# A minibinder against an archaeal condensation domain-containing protein

The binder covers a surface of loops and strands, with a little helix, on an archaeal condensation domain-containing protein. Exposed hydrophobic side chains lie there between an arginine-rich patch and a group of acidic residues. The binder itself has 65 residues arranged in three helices.

Target sequence: MPTSYQYDPALGTIDSFPTILHGRASFSFDINPESLQKALVSALASLRANPKSREITLTDRDGYLNGQLTFRVGIGNGDSFDILDSREEERVMNRIENRGPFKMLDLVFQLHYSVSDGRRHRVHEDHYILRLVFQPGRVEILVHHLKGIRRVEPDELIRLIIQELNVELTRDRYSQIGLEAVDIN

Starting binder sequence: MTKEEALELIDEVIEKIREKFGSTERLEKRLAHIKENIERHIKSDDEDDVEDAFDFIYDLYMEVR

Computed backbone of the complex, before any changes:
């Protein structure tokens, strides 16, 4: 276990979150905020560590593009984002434990789409930033699309994050959460 | 494939998607976003953006052919 903790007041957010939103969602929760945020950090680490077989969904239930989706995830540090690798995951967990849950978290997601279809190997990207606003018993999610053609839509990205969060919540013997409002633009 | 041919192909692809999945409010919003994003990328000065759009059209076409 680390024997020391250094407070970084910039950790968690970026200074200038965009005003244009391409997606919004919210959910309620009934567990303590610290436990929710620790489960969230674990879920983000799992997304980063585990490539997914990805079908691009055209409806709520169906999508049929073969390929692989991998994620690079970062957390706000004031003027940019730090990669959420195992060291940064530990720092974030320690921050939560020593200073309590964040009121706001800014995250970057770089989605990499790899397709090999016999012609050539192709790799494309979408970049998203998310702001999570933690309120008593409720989280608001704000999504801004930075770059790419939006192969994964904002609501689809949110659902992927919630799916992983629910895996972690179930592992920890907590009730799953459900999205209550989802809007894209 | 030319940019004009790509714009015509995306219209064909969108119609095939409607035929395969049926038309809902959510699907129509997604199809509008797809077309808008493809058109923007085809018009880009960055050849990587244009290639991204062509690849996306091809992938969608192969999905609904």
């Amino acid at each position: 276990m680390p024997t020391s903790y250094q407070y970084d007041p910039a950790l968690g957010t970026i200074d200038s979150f965009p005003t244009i939103l391409h997606g919004r969602a919210s959910f309620s929760f009934d567990i303590n905020p610290e436990s929710l945020q620790k489960a969230l950090v674990s879920a983000l680490a799992s997304l980063r560590a585990n490539p997914k077989s990805r079908e691009i969904t055209l409806t709520d239930r169906d999508g049929y593009l073969n390929g692989q989706l991998t994620f690079r995830v970062g957390i706000g540090n004031g003027d940019s984002f730090d990669i959420l690798d195992s060291r940064e995951e530990e720092r974030v967990m320690n921050r939560i434990e020593n200073r309590g849950p964040f009121k706001m978290l800014d995250l970057v997601f770089q989605l990499h789409y790899s397709v090999s279809d016999g012609r050539r190997h192709r790799v494309h990207e979408d970049h998203y930033i998310l702001r999570l606003v933690f309120q008593p018993g409720r989280v608001e999610i704000l999504v801004h699309h930075l770059k790419g053609i939006r192969r994964v839509e904002p609501d689809e990205l949110i659902r992927l994050i919630i799916q992983e969060l629910n895996v972690e919540l179930t592992r920890d013997r907590y009730s799953q959460i459900g999205l209550e409002a989802v809007d894209i633009n | 494939m030319t940019k004009e041919e790509a714009l015509e192909l995306i219209d064909e692809v969108i119609e095939k998607i409607r035929e395969k999945f049926g038309s809902t409010e959510r699907l129509e919003k997604r199809l509008a976003h797809i077309k808008e994003n493809i058109e923007r990328h085809i018009k880009s000065d960055d050849e990587d953006d244009v290639e991204d759009a062509f690849d996306f059209i091809y992938d969608l076409y192969m999905e609904v052919r």

All structures and outcomes here come from computed predictions of the interface, not from measurements. Replacements are always in the binder, and each mutant is compared with the parent sequence, meaning the best design up to that point.

## Mutant 1

With p.Arg26His, p.Glu51Tyr, p.Phe56Lys and p.Glu63Trp, predicted affinity falls steeply. In the parent sequence, Arg26 and Glu51 form salt bridges with target Asp155 and Arg120, respectively. Binder Phe56 rests against target Ile149 and Arg151, and binder Glu63 against target Leu65.

The mutant cannot be placed reliably, so its contacts are unknown. Removing the charge pairs and putting a lysine near a target arginine are plausible costs. The starting design is kept.

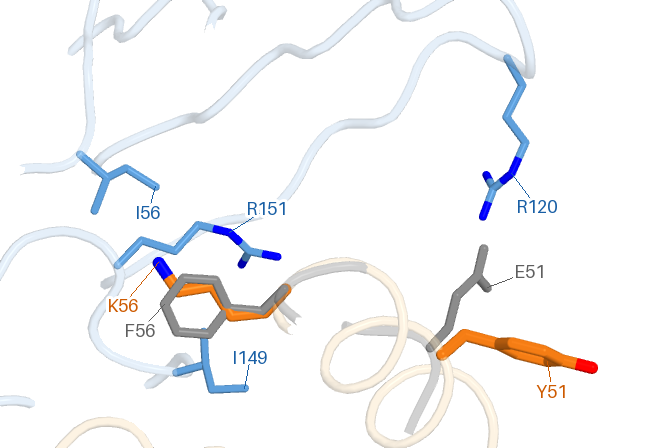
Replacements p.Phe56Lys and p.Glu51Tyr are overlaid on the parent pose near target Arg120, Ile149 and Arg151, with old side chains gray, new ones orange and target residues blue. These views use one predicted model apiece and draw its polar contacts as dashes; the text counts only contacts that most of the models share.

## Mutant 2

The pair p.Glu15Arg and p.His41Phe is predicted to improve binding. On helix 2, His41 hydrogen-bonds to the backbone of target Gly148 and touches target Ile149. Phe41 gives up that bond and lies against both residues. Elsewhere, binder Arg26 gains a salt bridge with target Glu156.

Position 15 has no stable target contact in either form, so a nonpolar ring suiting this loop is the likelier explanation, although neither replacement is tested alone. Both enter the parent sequence.

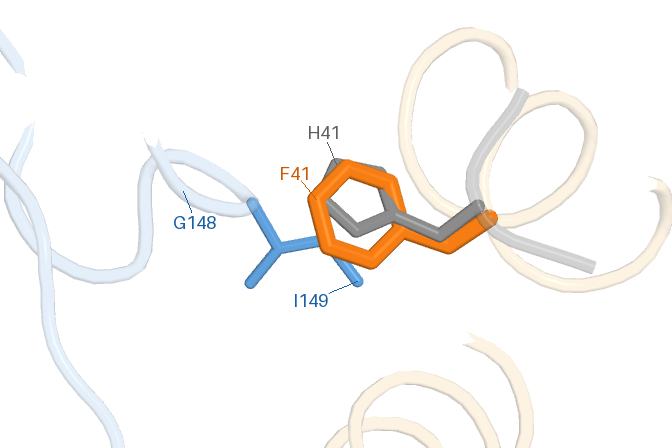
Replacement p.His41Phe is shown beside target Gly148 and Ile149.

## Mutant 3

Combining p.Phe21Trp, p.Arg30His and p.Phe41Met makes the modelled interaction weaker. The binder shifts, and its residue 21 moves from target Leu58 and Thr59 to target Gly63 and Tyr64. His30 still hydrogen-bonds to the target backbone but lacks the salt bridges of Arg30 to target Glu153 and Glu156, while Met41 keeps the partners of Phe41.

A short, mostly neutral histidine probably serves this acidic patch less well, though the bulkier Trp21 may also contribute. The parent sequence stays.

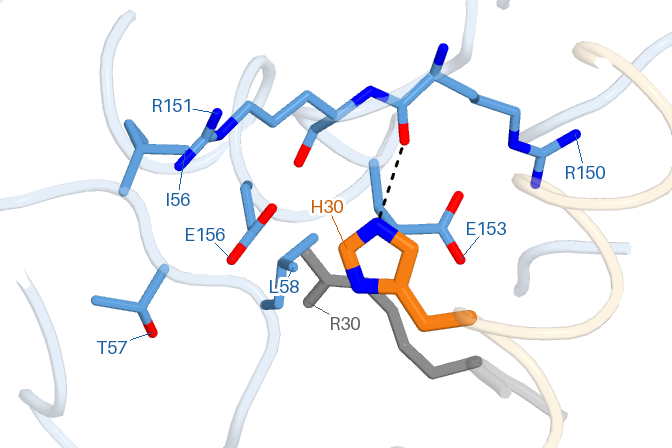
Replacement p.Arg30His is shown with target Thr57, Arg150, Arg151, Glu153 and Glu156.

## Mutant 4

The mutant carrying p.Ile17Phe and p.Ile38Trp is far inferior by the score. Binder residue 17 touches target Leu58 before and after, and Trp38 leans on target Ile149, which Ile38 only grazes. However, binder Arg26 loses its salt bridge to target Glu156, and binder Arg30 no longer lies against target Glu153.

The larger rings may disturb how the helices fit together, but the contacts do not fully explain so large a drop. Neither replacement is retained.

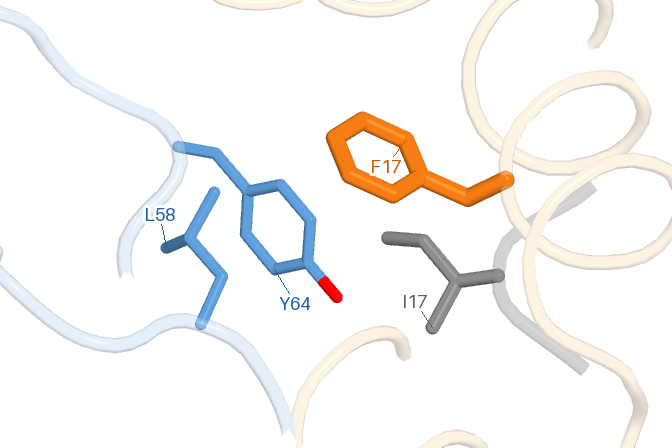
Replacement p.Ile17Phe is shown near target Leu58 and Tyr64.

## Mutant 5

Together, p.Arg15Glu, p.Asn37Leu, p.Phe41Met and p.Phe56Tyr are predicted to impair binding severely. In the parent sequence, Asn37, Phe41 and Phe56 all gather around target Ile149, while Arg15 has no lasting partner on the target.

No dependable model of the complex emerges. Reshaping several neighbours of target Ile149 at once may spoil the fit, but no single replacement can be blamed, and the set is dropped.

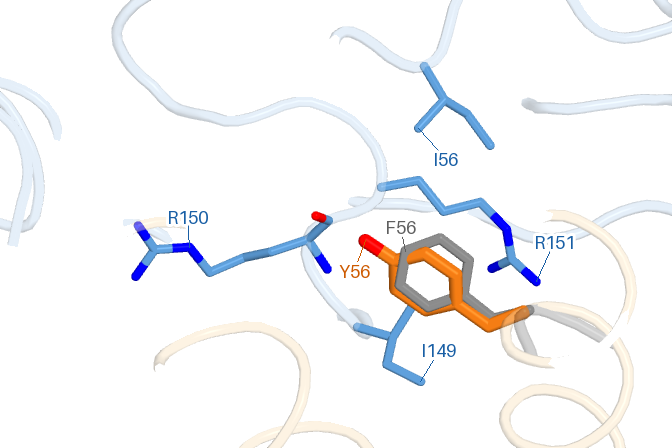
Replacement p.Phe56Tyr is overlaid on the parent pose near target Ile56, Ile149, Arg150 and Arg151.

## Mutant 6

With p.Arg26Tyr, p.Phe56Tyr and p.Glu63Leu, predicted affinity rises. Binder Arg26 pairs with target Asp155 and Glu156 but also sits near the positive target Arg159. Tyr26 avoids that like-charge encounter, hydrogen-bonds to target Asp155 and lies against target Leu58 and Thr59.

On helix 3, Tyr56 keeps the contacts of Phe56, and Leu63 meets target Ile56 and Gly63, whereas Glu63 touches target Tyr64. Added nonpolar contact and less repulsion may share the credit. All three replacements carry forward, and Tyr56, also present in mutant 5, is evidently tolerated in this setting.

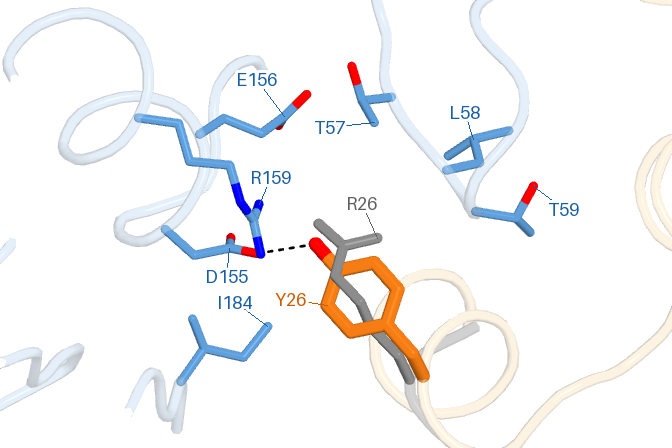
Replacement p.Arg26Tyr is shown among target Leu58, Thr59, Asp155, Glu156 and Arg159.

## Mutant 7

After p.Phe21Leu, p.Ile34Glu, p.Asn37Leu and p.Phe41Tyr, the modelled interaction gets much weaker. In the parent sequence, Phe21 rests on target Leu58 and binder Ile34 brushes it, while binder Asn37 and Phe41 contact target Ile149.

The mutant's placement is too uncertain to read. A charge at position 34, close to a target leucine and possibly buried, is one candidate cause. The parent sequence is unchanged.

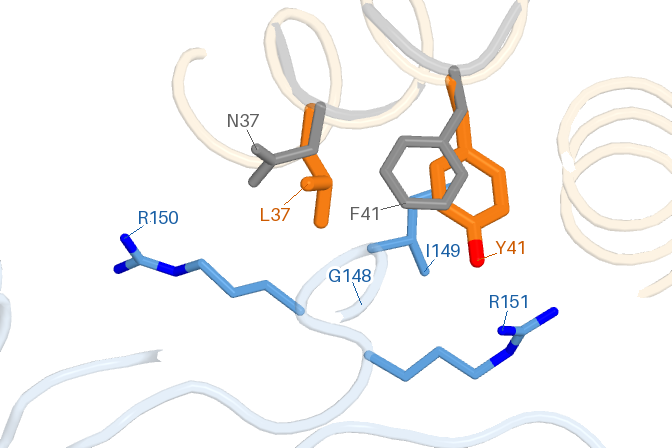
Replacements p.Phe41Tyr and p.Asn37Leu are overlaid on the parent pose beside target Gly148, Ile149, Arg150 and Arg151.

## Mutant 8

Introducing p.Ile14Leu, p.Asn37Gly, p.Tyr58Glu and p.Met62Lys makes the modelled interaction stronger. Gly37 keeps little of the contact Asn37 has with target Ile149, but neighbouring binder Ile38 now settles against that residue. Lys62 reaches target Tyr64, whereas Met62 has no stable partner. Binder positions 14 and 58 remain off the interface.

Removing the side chain at 37 may let helix 2 sit closer, although the replacements are not separated. All four join the parent sequence, despite the loss of salt bridges from binder Arg30 to target Glu153 and from binder Asp59 to target Arg122.

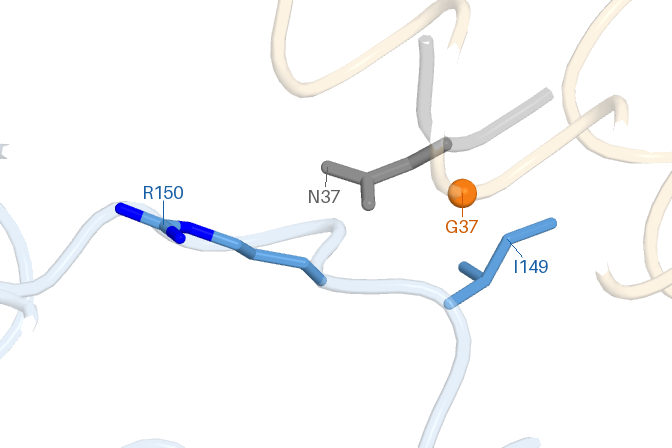
Replacement p.Asn37Gly is shown next to target Ile149 and Arg150.

## Mutant 9

With p.Gly37Asp, p.Asp46Asn, p.Asp52Glu and p.Tyr56Asp, predicted affinity decreases sharply. In the parent sequence, Asp52 forms a salt bridge with target Arg151, Tyr56 covers target Ile149 and Arg151, and loop residue Asp46 makes no lasting contact.

The mutant has no trustworthy binding position. Aspartates at 37 and 56 would flank the hydrophobic target Ile149 with charge and take away an aromatic surface, which probably suits it poorly. Nothing carries forward.

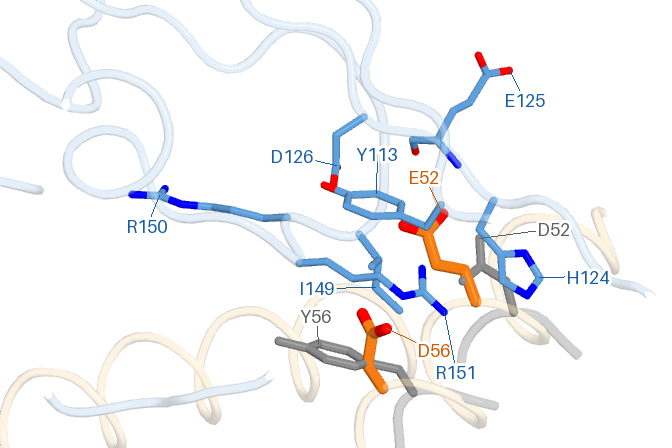
Replacements p.Asp52Glu and p.Tyr56Asp are overlaid on the parent pose near target His124, Ile149 and Arg151.

## Mutant 10

Pairing p.His33Gln with p.Phe41Leu is predicted to impair binding greatly. Binder His33 hydrogen-bonds to target Arg150 and Glu153 and fits against target Ile184 and Asn185, whereas Gln33 only skims this site. Binder Tyr26 also loses its hold on target Asp155.

Leu41 retains the partners of Phe41, so loss of the histidine ring looks the more likely cause. Both replacements are discarded.

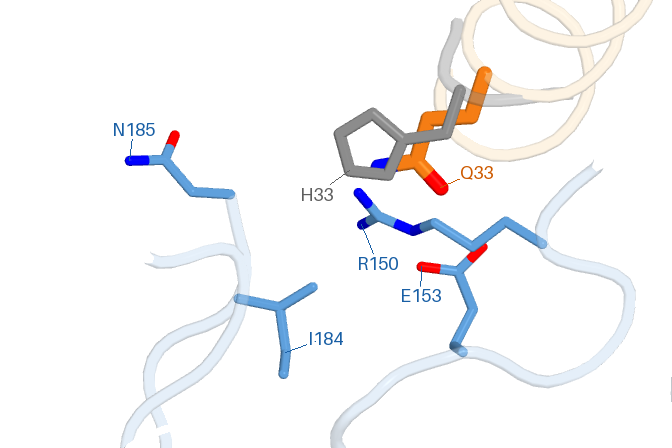
Replacement p.His33Gln is shown with target Arg150, Glu153, Ile184 and Asn185.

## Mutant 11

The combination of p.Tyr26Lys, p.Asp52Glu, p.Tyr56Phe and p.Leu63Glu is markedly inferior by the score. Lys26 leaves target Asp155 for target Asp60 and brings positive charge back near target Arg159. Glu52 loses the bonds of Asp52 to target Arg151. Glu63 keeps target Leu58 but loses target Ile56 and Tyr64, while Phe56 preserves the contacts of Tyr56.

New salt bridges from binder Asp59 to target Arg122 and Arg151 apparently cannot offset these changes. The parent sequence stands.

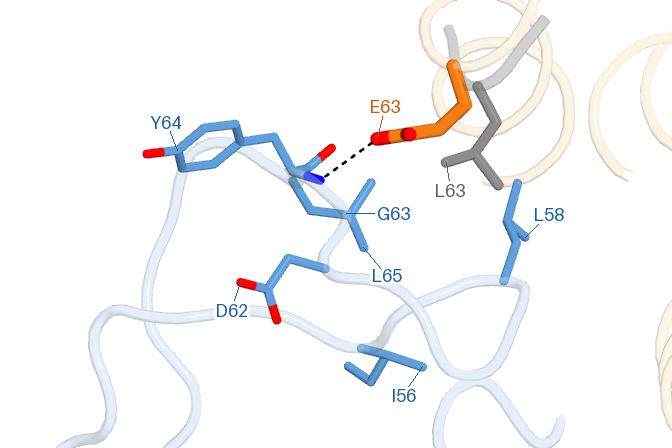
Replacement p.Leu63Glu is shown near target Ile56, Leu58 and Tyr64.

## Mutant 12

When p.Leu27Glu, p.Arg30Lys, p.Gly37Gln and p.Ile38Trp are combined, predicted affinity falls a long way. Binder residues 27 and 30 both lose contact with target Leu58. Lys30 keeps the salt bridge to target Glu156 but not the arginine's hydrogen bond to the backbone of target Thr57.

Gln37 and Trp38 both touch target Ile149, yet their bulk may displace helix 2, and uncovering target Leu58 is another likely cost. None is kept.

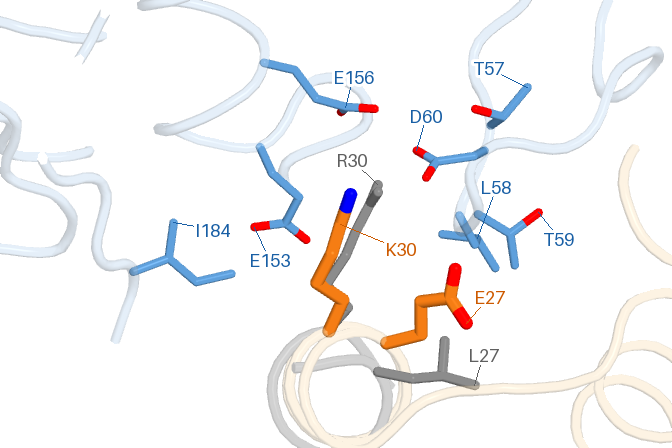
Replacements p.Arg30Lys and p.Leu27Glu are shown with target Thr57, Leu58, Thr59, Glu153 and Glu156.

## Mutant 13

With p.His33Arg, p.Ile38Trp and p.Phe41Val, the modelled interaction becomes far weaker. In the parent sequence, His33 bonds to target Arg150 and Glu153, and binder Ile38 and Phe41 lie against target Ile149.

The new contacts cannot be assigned with confidence. Arg33 might repel target Arg150, and Trp38 again accompanies a large drop, though never as the sole replacement. The parent sequence is retained.

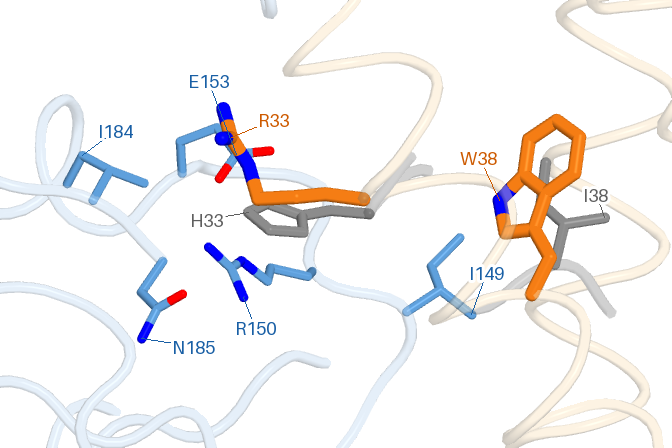
Replacements p.His33Arg and p.Ile38Trp are overlaid on the parent pose near target Ile149, Arg150 and Glu153.

## Mutant 14

Making p.Lys29Tyr and p.Asp52Thr decreases predicted affinity substantially. Tyr29 still touches target Ile184 but lacks the lysine's hydrogen bond to that residue's backbone and its salt bridge to target Asp183. Thr52 contacts target His124 and Ile149 but loses the bonds to target Arg151.

The binder also shifts, suggesting that one or both charge pairs help to position it. Neither replacement is adopted.

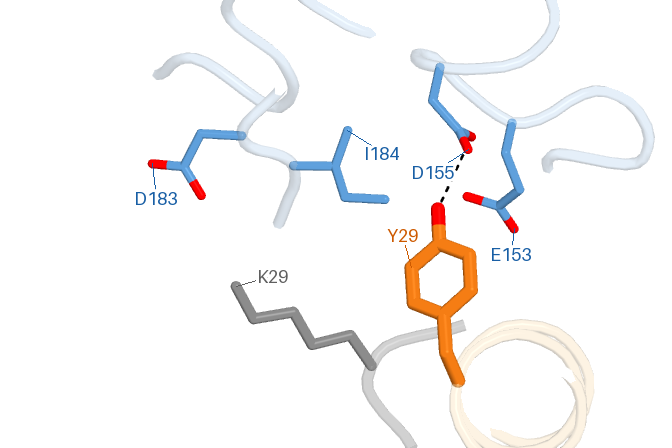
Replacement p.Lys29Tyr is shown beside target Asp183 and Ile184.

## Mutant 15

The helix 3 replacements p.Glu51Trp, p.Ala53Trp and p.Asp59Trp leave the mutant far inferior by the score. In the parent sequence, Glu51 pairs with target Arg120 and Arg122, and Ala53 just reaches target Ile149. Binder Asp59 touches target Ile56 and hydrogen-bonds with target Tyr64 and Asn66.

No reliable arrangement is found for the mutant. The tryptophans remove negative charge facing a basic patch and probably crowd the helix. They are not carried forward.

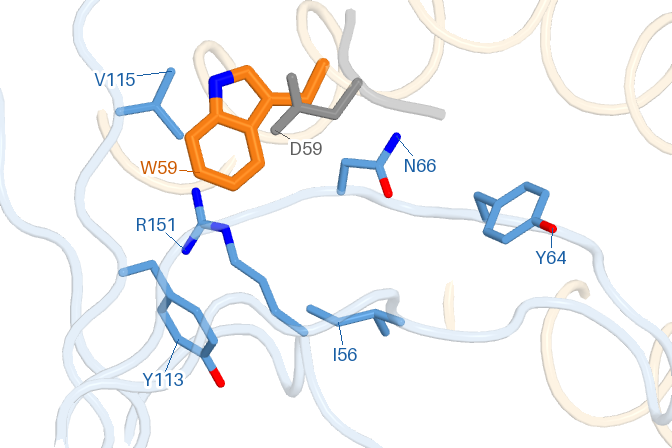
Replacement p.Asp59Trp is overlaid on the parent pose near target Ile56, Tyr64, Asn66 and Arg151.

## Mutant 16

The set p.Phe21Leu, p.Arg40Asp and p.Asp55Glu is predicted to impair binding heavily. Leu21 touches target Leu58 in place of target Thr59 and Asp62. Asp40 loses the arginine's hydrogen bond to the backbone of target Gly148. Glu55 keeps target Arg120 and His124 but loses the salt bridge to target Arg122, a hint that length matters here as well as charge.

Any of these losses could contribute, and the parent sequence remains as it is.

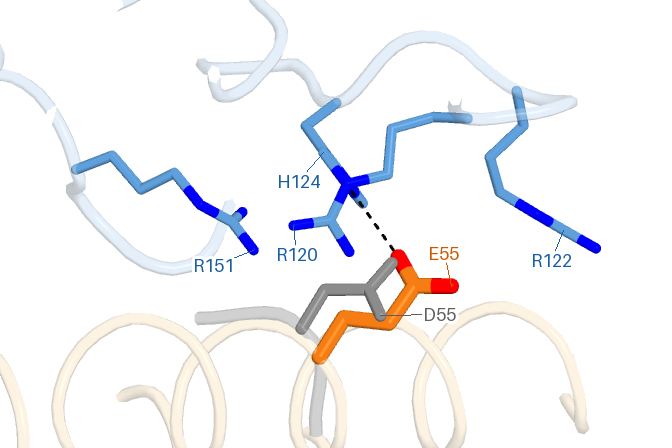
Replacement p.Asp55Glu is shown with target Arg120, Arg122, His124 and Arg151.

## The resulting design

Mutant 8 is the best overall and is far superior to the start by the score. It carries p.Ile14Leu, p.Glu15Arg, p.Arg26Tyr, p.Asn37Gly, p.His41Phe, p.Phe56Tyr, p.Tyr58Glu, p.Met62Lys and p.Glu63Leu.

Final binder sequence: MTKEEALELIDEVLRKIREKFGSTEYLEKRLAHIKEGIERFIKSDDEDDVEDAFDYIEDLYKLVR

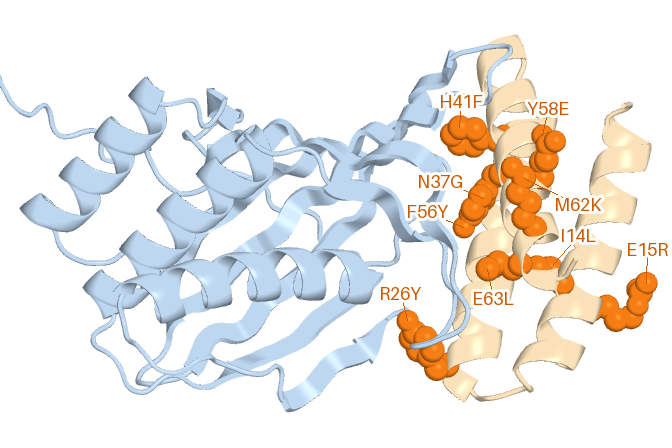
The whole final complex is shown with the target pale blue, the binder pale orange and side chains that differ from the start as orange spheres.

## What this target wants from a binder

Every mutant combines replacements, so preferences at single positions are inferences. The predictions favor nonpolar cover for target Ile149, supplied by binder Ile38, Phe41 and Tyr56, with glycine at 37. They also favor hydrophobic side chains at binder positions 17, 21, 27 and 63, around target Ile56, Leu58, Thr59 and Tyr64.

Along binder helix 2, the favored polar contacts are Tyr26 to target Asp155, Lys29 to target Asp183, Arg30 to target Thr57 and Glu156, His33 to target Arg150 and Glu153, and Arg40 to target Gly148. On helix 3, acidic Glu51, Asp52 and Asp55 suit the basic patch of target Arg120, Arg122 and Arg151.

The predictions disfavor combinations that put acids in place of hydrophobic contacts or add tryptophan at 38 or along helix 3. Even charge-preserving replacements at 30, 52 and 55 call for caution, since each loses a specific modelled bond.